# Antibody substitutions against a gamma-glutamylcyclotransferase

The target is gamma-glutamylcyclotransferase from Pseudogymnoascus: MGTPLTTPSPPKQTLYFAYGSNLSPTQMHSRCPSSPLHARPLATLPNHEWFIGERGYANIRPCPGREVVGLLYVMDERDEGGLDRAEGVPWAYERWGMDVFVRGEGKDGEGDGEGEGGGEGRGGEGMVRVLVYVDPRRGRGRASGEYIERLRRGREESGRLGLVVGDTWGEGWDGE

The starting antibody Fv, numbered sequentially along its heavy (H:) and light (L:) chains, is: VH: DVQLQESGPSLVKPSQTLSLTCSVTGDSISNNYWSWIRKFPGNRLEYMGYVDRSGSAYYNPSLKSRISITRDTSKNQYYLDLNSVTTEDTATYYCANLRKGYWGQGTLVTVSA VL: DIVLTQSPATLSVTPGNSVSLSCRASQSIDTDLHWYQQKSHESPRLLIKFAKMSMSGIPSRFSGSGSGTDFTLSINSVETEDFGMYFCQQSKQEPLTFGGGTKLEIK

Backbone model:
């Protein structure tokens, strides 16, 4: 489950989970030039679903049994203010803390190896706490053609990194 | 229905602290973001800041050294303190929830010797 | 700070005619622009949020459009109750800022 974040006092860098147009590392670099992809950038947010919200932008909401896939970035504190502005915080999106699974790797490398370390029993060894931007309005809307194109680019670019969005965005996200 | 009501003095002397209270009914102040806005003579609106769900505040940098926004969840109230006022702080002060579009009716505060 | 420039400053209209009010931002704010009406002795009333999303209870003659830097509030067939001040406000970047307003008055 996610919790709203207040002004955190992190001693270290913040991990950011992107699930919308920032699935394009090109766009993300333009916005946040000091905040690279995490070394293991592929991640899954459990028990949430992806949709186009009322403002016409990507959003997520709790939904048992569904999942949202995305990319992890290591946020430089110089870029956090700029990212918050790009996300219209707190009036458009809010900052939330959530736990995501790092895809493709467990404690033992291949992720699905012998798994003898008891990963689930050790409280999310494959899970990390991340910053996520969430719109509290849960109604559905329609994206502009311009935004749809940015989503397509994010899908394409993240796909080259191995992210498989599949059918997790559902039907109709692109106006079809 | 959610209602916001400002209360406090209508007259404050220069160099003093302007203190206002916003009383909220119909919703818990710990569930949302609560702002102060003021309107100067001549119809210019200025956003002053907000208090968030945790009680942390953001302030317009133009007021940063003089402003404090706080809350009391047990009374369902939040507050504005503006220090070292001058006649240029004369305005109608509103409390508001800008995300929902709820505004108080406003209170005129005159700063005059 | 993001500056919002509203034009015209005053707009005189005969009831029944349609008008458009302009708000221009000093930099892109995507669709994070909101429109308020304020009549004499009243609090601001949120009409339109996020450029084009009408608030519940707002007459359909009010509509919003635009994105980026150029935004418009349209009032089709102005009614006598519509006269007053209109403000735009951006929420893309702190501090939030308001436009200087357009006074809509009877011709």
């Amino acid at each position: 489950m996610g919790t709203p974040l207040t002004t955190p006092s992190p001693p270290k860098q913040t991990l950011y989970f992107a699930y919308g147009s920032n699935l394009s590392p090109t766009q993300m670099h333009s916005r946040c030039p000091s905040s690279p992809l995490h070394a293991r950038p592929l991640a899954t947010l459990p028990n949430h679903e992806w949709f186009i919200g009322e403002r016409g932008y990507a959003n997520i909401r709790p939904c048992p049994g569904r999942e949202v896939v995305g990319l992890l970035y290591v946020m430089d504190e110089r870029d956090e203010g700029g990212l918050d502005r790009a996300e219209g915080v707190p009036w458009a999106y809010e900052r939330w803390g959530m736990d995501v699974f790092v895809r493709g790797e467990g404690k033992d490398g291949e992720g699905d190896g012998e798994g003898e370390g008891g990963g689930e029993g050790r409280g999310g060894e494959g899970m990390v706490r991340v910053l996520v931007y969430v719109d509290p309005r849960r109604g559905r809307g329609r994206a502009s053609g311009e935004y749809i194109e940015r989503l397509r680019r994010g899908r394409e670019e993240s796909g080259r990194l191995g992210l498989v969005v599949g059918d997790t965005w559902g039907e109709g996200w692109d106006g079809e | 229905d959610v209602q916001l009501q400002e209360s406090g003095p209508s007259l404050v002397k220069p160099s003093q602290t302007l203190s206002l209270t916003c009383s909220v009914t119909g919703d818990s102040i710990s569930n949302n973001y609560w702002s102060w806005i003021r309107k100067f003579p001549g119809n210019r609106l200025e956003y002053m800041g907000y208090v968030d769900r945790s009680g942390s505040a953001y302030y317009n940098p133009s007021l940063k050294s003089r402003i404090s926004i706080t809350r009391d969840t047990s009374k369902n109230q939040y507050y504005l303190d503006l220090n070292s006022v001058t006649t240029e702080d004369t305005a109608t002060y509103y409390c508001a929830n800008l995300r929902k579009g709820y505004w108080g009716q406003g209170t005129l505060v005159t700063v005059s010797a | 700070d993001i500056v919002l420039t509203q034009s015209p400053a005053t707009l005189s209209v005969t009831p029944g005619n349609s008008v458009s009010l302009s708000c221009r931002a000093s930099q892109s704010i995507d669709t994070d622009l909101h429109w308020y009406q304020q009549k004499s002795h009243e609090s601001p009333r949120l009409l339109i949020k996020f450029a084009k999303m009408s608030m519940s209870g707002i007459p359909s003659r009010f509509s919003g459009s635009g994105s980026g830097t150029d935004f418009t509030l349209s009032i089709n067939s102005v009614e006598t109750e519509d006269f007053g001040m209109y403000f735009c406000q951006q929420s893309k970047q702190e501090p939030l800022t308001f436009g200087g307003g357009t006074k809509l008055e009877i011709k």

All structures and binding effects here are computed predictions, not laboratory measurements.

## Variant 1

Q: H:Asn31 has no steady contact, L:Asp30 grazes the target's Tyr57, and L:Ser91 lies against the target's Trp91. Is the H:N31S, L:D30M, L:S91L variant a poorer predicted binder than the parent sequence, the best design so far?

A: No, it is about equivalent, and is not kept. L:Met30 meets Arg55 and L:Leu91 meets Trp91 (unprefixed residues are the target's). The pose shifts, adding hydrogen bonds but breaking the H:Arg53 salt bridge to Glu94, so gains and losses may cancel.

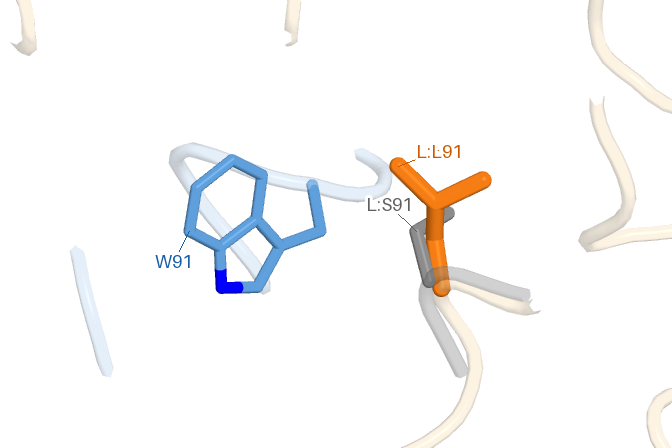
L:S91L beside Trp91, with the old binder laid onto the new pose, the old side chain gray, the new orange and the target blue. Throughout, dashed lines are the polar contacts of just the one model drawn; the text follows the consensus of the predictions, so the two can differ.

## Variant 2

Q: L:Asp30 grazes Tyr57, L:Gln93 grazes Arg85, and L:Glu94 hydrogen-bonds to Trp91. If I introduce L:D30H, L:Q93E and L:E94L, does predicted binding go down?

A: Yes, it drops sharply, and no reliable pose emerges. Leucine's side chain cannot hydrogen-bond to Trp91, which is one possible cause.

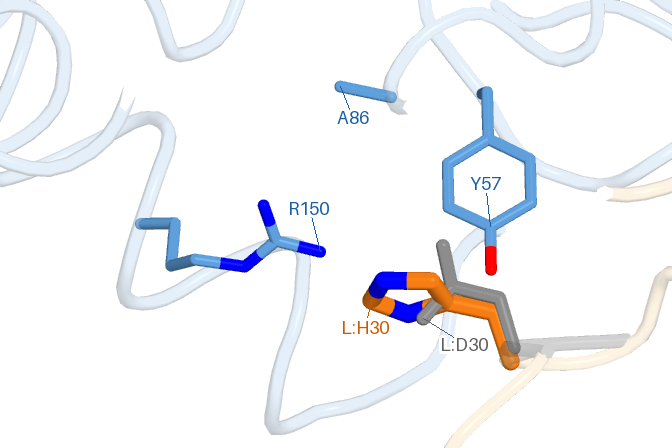
L:D30H near Tyr57, Ala86 and Arg150, with the variant laid onto the parent's pose.

## Variant 3

Q: L:His34 has no steady contact, L:Ser91 lies against Trp91, and L:Lys92 hydrogen-bonds to the Ala86 backbone. Indicate whether L:H34F with L:S91L and L:K92I raises, lowers or preserves predicted binding.

A: It raises it greatly, and this becomes the parent sequence. L:Leu91 rests on Trp91, L:Ile92 brushes Arg55, Gly88, Trp91 and Ala92, and L:Phe34 makes no steady contact. H:Arg99 gains a hydrogen bond to the Pro90 backbone, and L:Asp30 a salt bridge to Arg55. Nonpolar side chains plausibly suit the Trp91 loop, though L:S91L brought no net gain with its earlier partners.

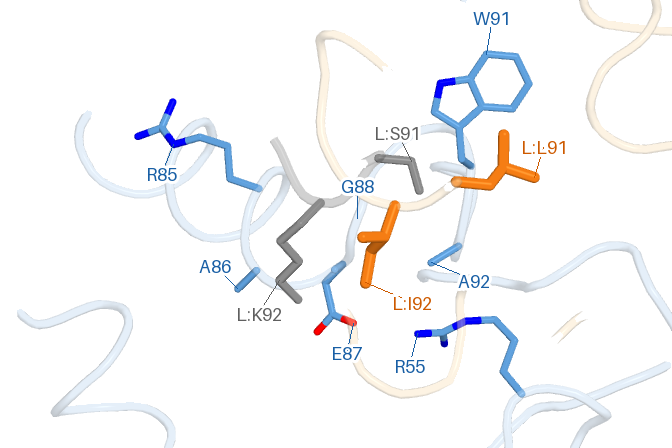
L:K92I and L:S91L near Arg55, Ala86, Gly88, Trp91 and Ala92.

## Variant 4

Q: H:Tyr33 covers Pro90, Trp91 and Glu94, H:Asp52 has no steady contact, and L:Phe50 covers Glu54, Arg55 and Arg137. Determine whether the H:Y33S, H:D52Y, L:F50I variant retains, exceeds or falls short of the parent's predicted binding.

A: It falls far short. In a shifted pose, H:Tyr52 reaches Glu94, but H:Ser33 keeps only Trp91 and L:Ile50 only Glu54. The lost rings probably matter, since flat aromatic faces pack well against proline and arginine.

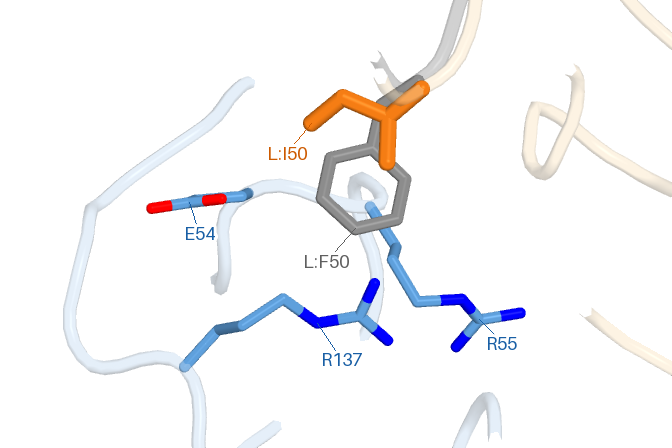
L:F50I near Glu54, Arg55 and Arg137.

## Variant 5

Q: H:Ser54 touches Thr6, L:Leu91 rests on Trp91, and L:Ile92 brushes Arg55 and the Trp91 loop. What do H:S54D, L:L91I and L:I92F do to predicted affinity?

A: They lower it greatly, leaving no dependable pose. Altered branching and added bulk may crowd the loop, but there are no contacts to confirm this.

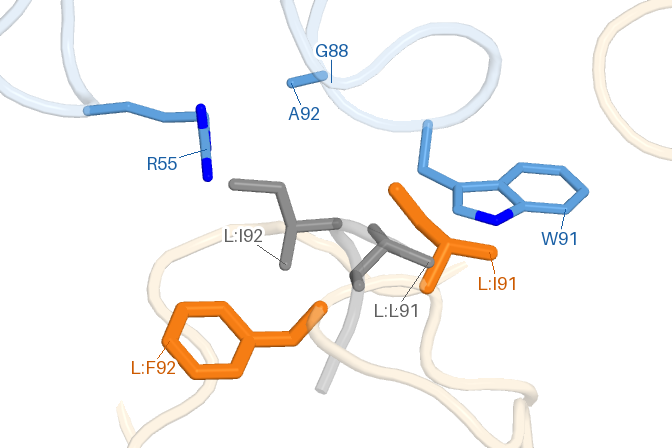
L:L91I and L:I92F near Arg55, Gly88, Trp91 and Ala92.

## Variant 6

Q: H:Arg99 bonds to the Pro90 backbone, pairs with Glu94 and touches Trp91 and Pro136, close to the like-charged Arg137. L:Phe50 covers Glu54, Arg55 and Arg137, and L:Ile92 brushes the loop. True or false: H:R99K, L:F50Y and L:I92V make a weaker predicted binder.

A: True, much weaker. H:Lys99 keeps the hydrogen bond and salt bridge, L:Tyr50 hydrogen-bonds to Arg137 but leaves Glu54, and L:Val92 brushes the same residues. L:Asp30 loses its Arg55 salt bridge and L:Gln93 its bond to the Arg85 backbone, so even conservative substitutions may unsettle their neighbors.

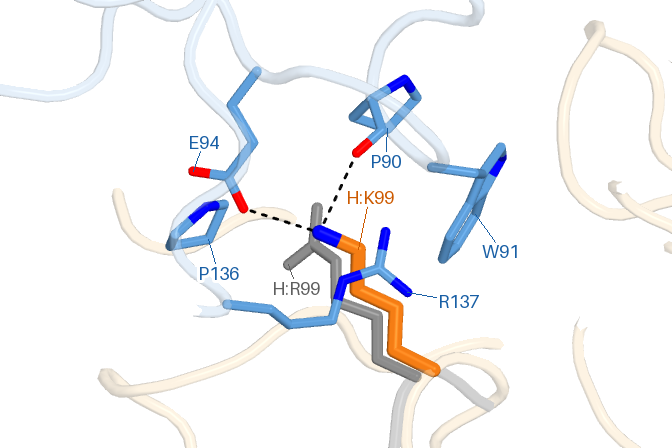
H:R99K near Pro90, Trp91, Glu94, Pro136 and Arg137.

## Variant 7

Q: H:Asn32 has no steady contact, H:Arg99 binds Pro90 and Glu94 near Arg137, and L:Asp30 pairs with Arg55 and touches Tyr57. Is the H:N32D, H:R99K, L:D30M variant a poorer predicted binder than the parent sequence?

A: No, it is a better one, and becomes the new parent. H:Lys99 holds Pro90, Trp91 and Glu94 without approaching Arg137, perhaps easing repulsion. L:Met30 gives up the salt bridge but stays on Tyr57, and H:Asp32 makes no steady contact. No single substitution earns the credit, although H:R99K now seems unlikely to explain variant 6's loss alone.

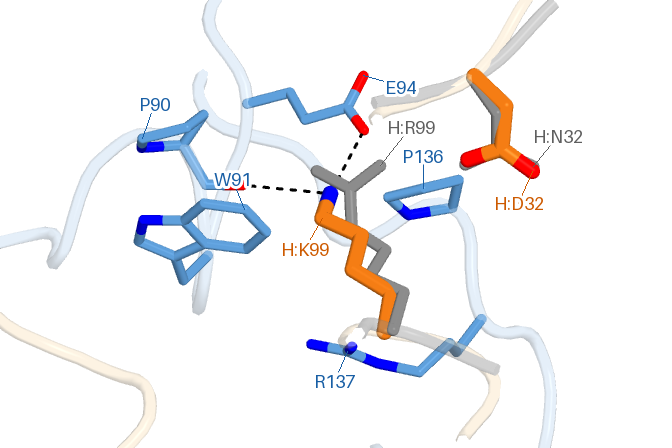
H:R99K and H:N32D, with Pro90, Trp91, Glu94 and Arg137.

## Variant 8

Q: H:Asn31 has no steady contact, H:Leu98 grazes Trp91, and L:Leu91 rests on it. If I introduce H:N31Q, H:L98Y and L:L91M, does predicted binding go down?

A: Yes, steeply, with no trustworthy pose. The space around Trp91 may not admit a bulky tyrosine or a longer methionine.

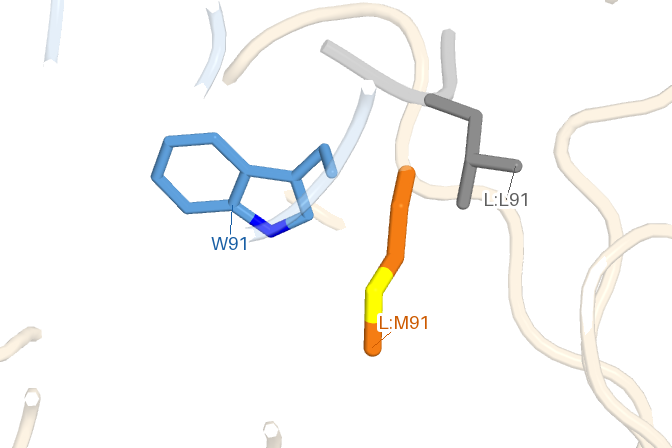
L:L91M beside Trp91.

## Variant 9

Q: H:Tyr50 covers Pro90 and Trp91, L:Met53 touches Glu54, and L:Ile92 brushes the loop. Indicate whether H:Y50V with L:M53N and L:I92Y raises, lowers or preserves predicted binding.

A: It lowers it greatly. H:Val50 misses Pro90, L:Asn53 loses Glu54, and L:Tyr92 grazes Tyr57 but leaves Trp91 and Ala92. Backbone bonds from H:Lys99 to Pro90 and L:Thr31 to Arg55 vanish, as does the L:Lys49 salt bridge to Glu54. New packing elsewhere apparently cannot compensate.

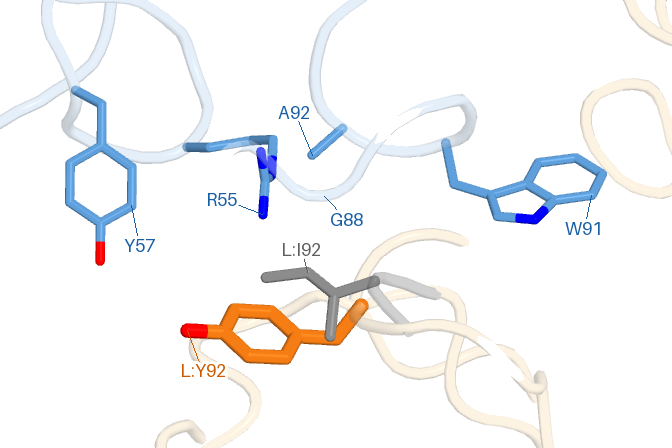
L:I92Y near Arg55, Tyr57, Gly88, Trp91 and Ala92.

## Variant 10

Q: H:Ser35 grazes Trp91, H:Tyr50 covers it and Pro90, and L:Leu91 rests on it. Determine whether the H:S35G, H:Y50I, L:L91T variant retains, exceeds or falls short of the parent's predicted binding.

A: It falls well short. H:Gly35 loses contact, H:Ile50 misses Pro90, and L:Thr91 only skims Trp91 and Ala92. H:Tyr47 and H:Leu98 close in on Trp91 while H:Tyr33 leaves it. The smaller side chains probably loosen the pocket.

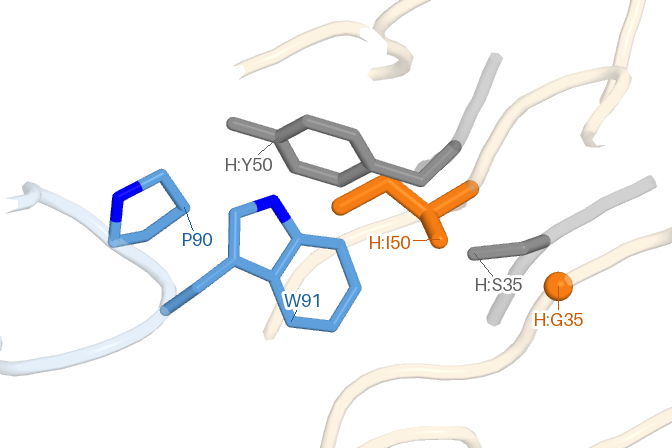
H:Y50I and H:S35G near Pro90 and Trp91.

## Variant 11

Q: H:Tyr50 covers Pro90 and Trp91, L:Ile92 brushes the loop, and L:Leu96 lies against Trp91. What do H:Y50W, L:I92V and L:L96H do to predicted affinity?

A: They lower it sharply. H:Trp50 and L:His96 keep their predecessors' partners, but L:Val92 only grazes Arg55. The pose shifts, H:Tyr33 leaves Trp91 and Glu94, and H:Arg53 trades Glu94 for Asp84. Larger or more polar pocket walls may displace the loop.

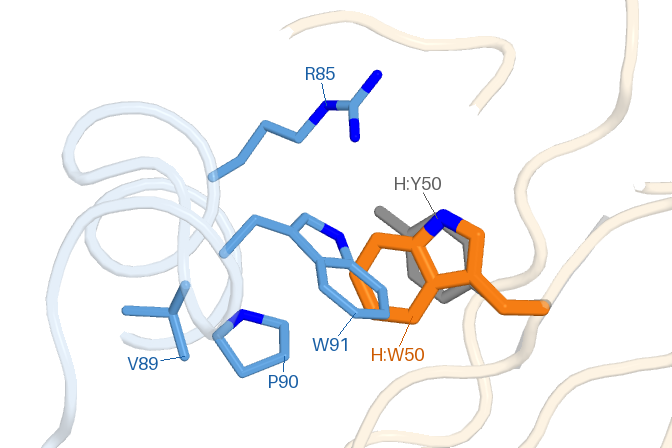
H:Y50W near Arg85, Val89, Pro90 and Trp91, with the old binder laid onto the new pose.

## Variant 12

Q: H:Ser35 grazes Trp91, L:Ile92 brushes the loop, and L:Glu94 hydrogen-bonds to Trp91. True or false: H:S35I, L:I92L and L:E94Y make a weaker predicted binder.

A: True, far weaker. H:Ile35 presses on Trp91, but L:Leu92 leaves it and L:Tyr94 merely skims Gly88 and Val89. As in variant 2, losing the glutamate, a good acceptor for the indole NH, may be costly.

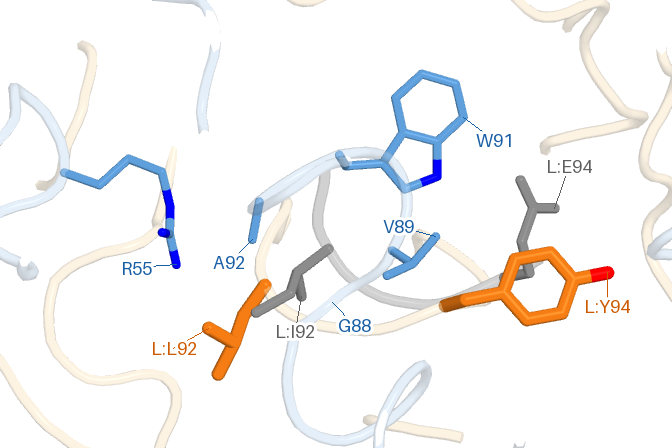
L:I92L and L:E94Y near Arg55, Gly88, Val89, Trp91 and Ala92.

## Variant 13

Q: H:Tyr50 covers Pro90 and Trp91, L:Asp32 pairs with Arg55, and L:Gln93 bonds to the Arg85 backbone. Is the H:Y50W, L:D32E, L:Q93S variant a poorer predicted binder than the parent sequence?

A: Yes, much poorer. H:Trp50 keeps both partners and L:Glu32 keeps the salt bridge, but L:Ser93 loses contact, presumably being too short. Tryptophan's bulk could also contribute.

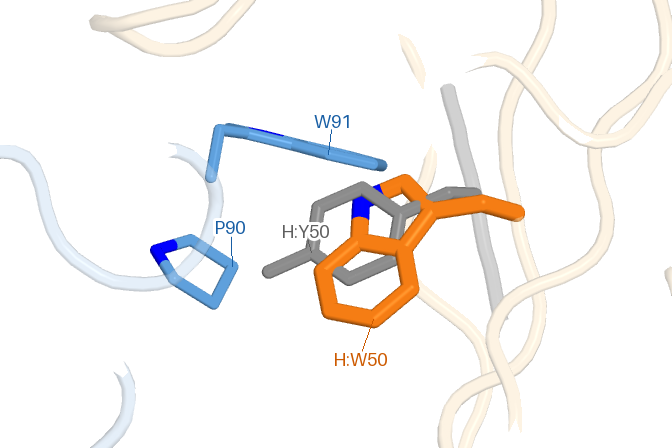
H:Y50W near Pro90 and Trp91.

## Variant 14

Q: H:Asn31 has no steady contact, H:Arg53 pairs with Glu94, and L:Asp32 with Arg55. If I introduce H:N31D, H:R53N and L:D32E, does predicted binding go down?

A: Yes, it drops heavily. H:Asp31 makes no steady contact, and neutral H:Asn53 only grazes Pro4. The lost Glu94 salt bridge is a plausible cause. L:Glu32 still pairs with Arg55, though its extra length may hurt both here and in variant 13.

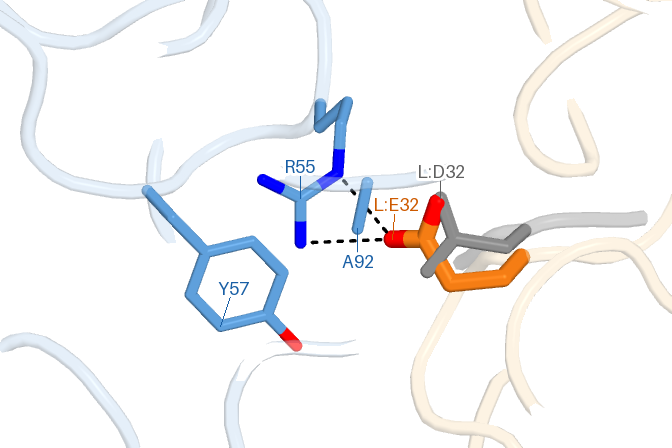
L:D32E near Arg55, Tyr57 and Ala92.

## Variant 15

Q: H:Tyr33 covers Pro90, Trp91 and Glu94, H:Lys99 engages the same residues, and L:Asp32 pairs with Arg55. Indicate whether H:Y33R with H:K99I and L:D32I raises, lowers or preserves predicted binding.

A: It lowers it greatly, and no credible pose remains. Removing an aromatic wall and charged anchors on both chains probably leaves too little to hold the target.

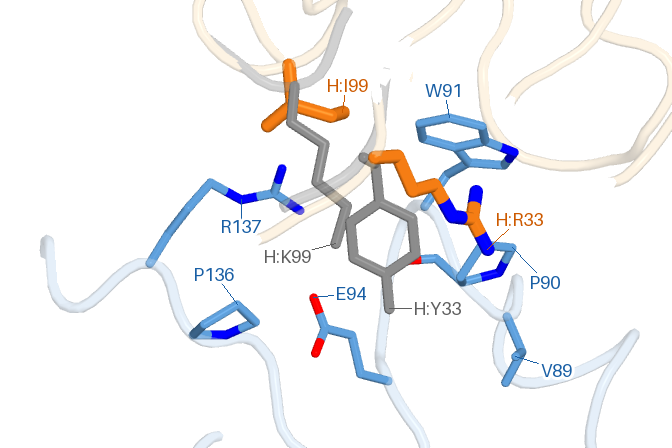
H:Y33R and H:K99I near Pro90, Trp91, Glu94 and Arg137, with the variant laid onto the parent's pose.

## What this target wants

Variant 7 is the best overall, with a confidently modelled interface and far better predicted binding than the start. It carries H:N32D, H:R99K, L:D30M, L:H34F, L:S91L and L:K92I: VH: DVQLQESGPSLVKPSQTLSLTCSVTGDSISNDYWSWIRKFPGNRLEYMGYVDRSGSAYYNPSLKSRISITRDTSKNQYYLDLNSVTTEDTATYYCANLKKGYWGQGTLVTVSA VL: DIVLTQSPATLSVTPGNSVSLSCRASQSIMTDLFWYQQKSHESPRLLIKFAKMSMSGIPSRFSGSGSGTDFTLSINSVETEDFGMYFCQQLIQEPLTFGGGTKLEIK

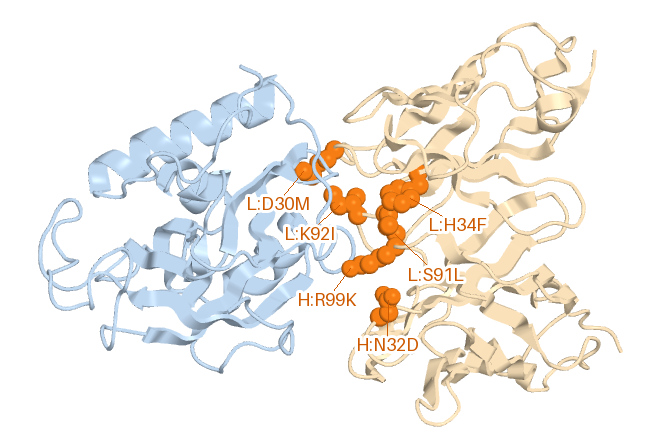
The final complex, with the target pale blue, the binder pale orange and the changed side chains as orange spheres.

The predictions favor enclosing the target's Pro90 and Trp91 with aromatic H:Tyr33 and H:Tyr50 and aliphatic L:Leu91 and L:Leu96, with L:Ile92 alongside and L:Glu94 as a hydrogen-bond acceptor. They favor complementary charges around that core: H:Arg53 and H:Lys99 for Glu94, L:Asp32 for Arg55, and L:Lys49 for Glu54. L:Phe50 supplies a flat face for Arg55 and Arg137, L:Met30 and L:Met53 pack at the edge, and H:Lys99, L:Thr31 and L:Gln93 bond to the target's backbone.

They disfavor resizing the walls around Trp91, replacing the aromatic rings with small side chains, and removing the polar anchors of Glu94 and Trp91. Because substitutions always came in groups, each single-position preference remains an inference.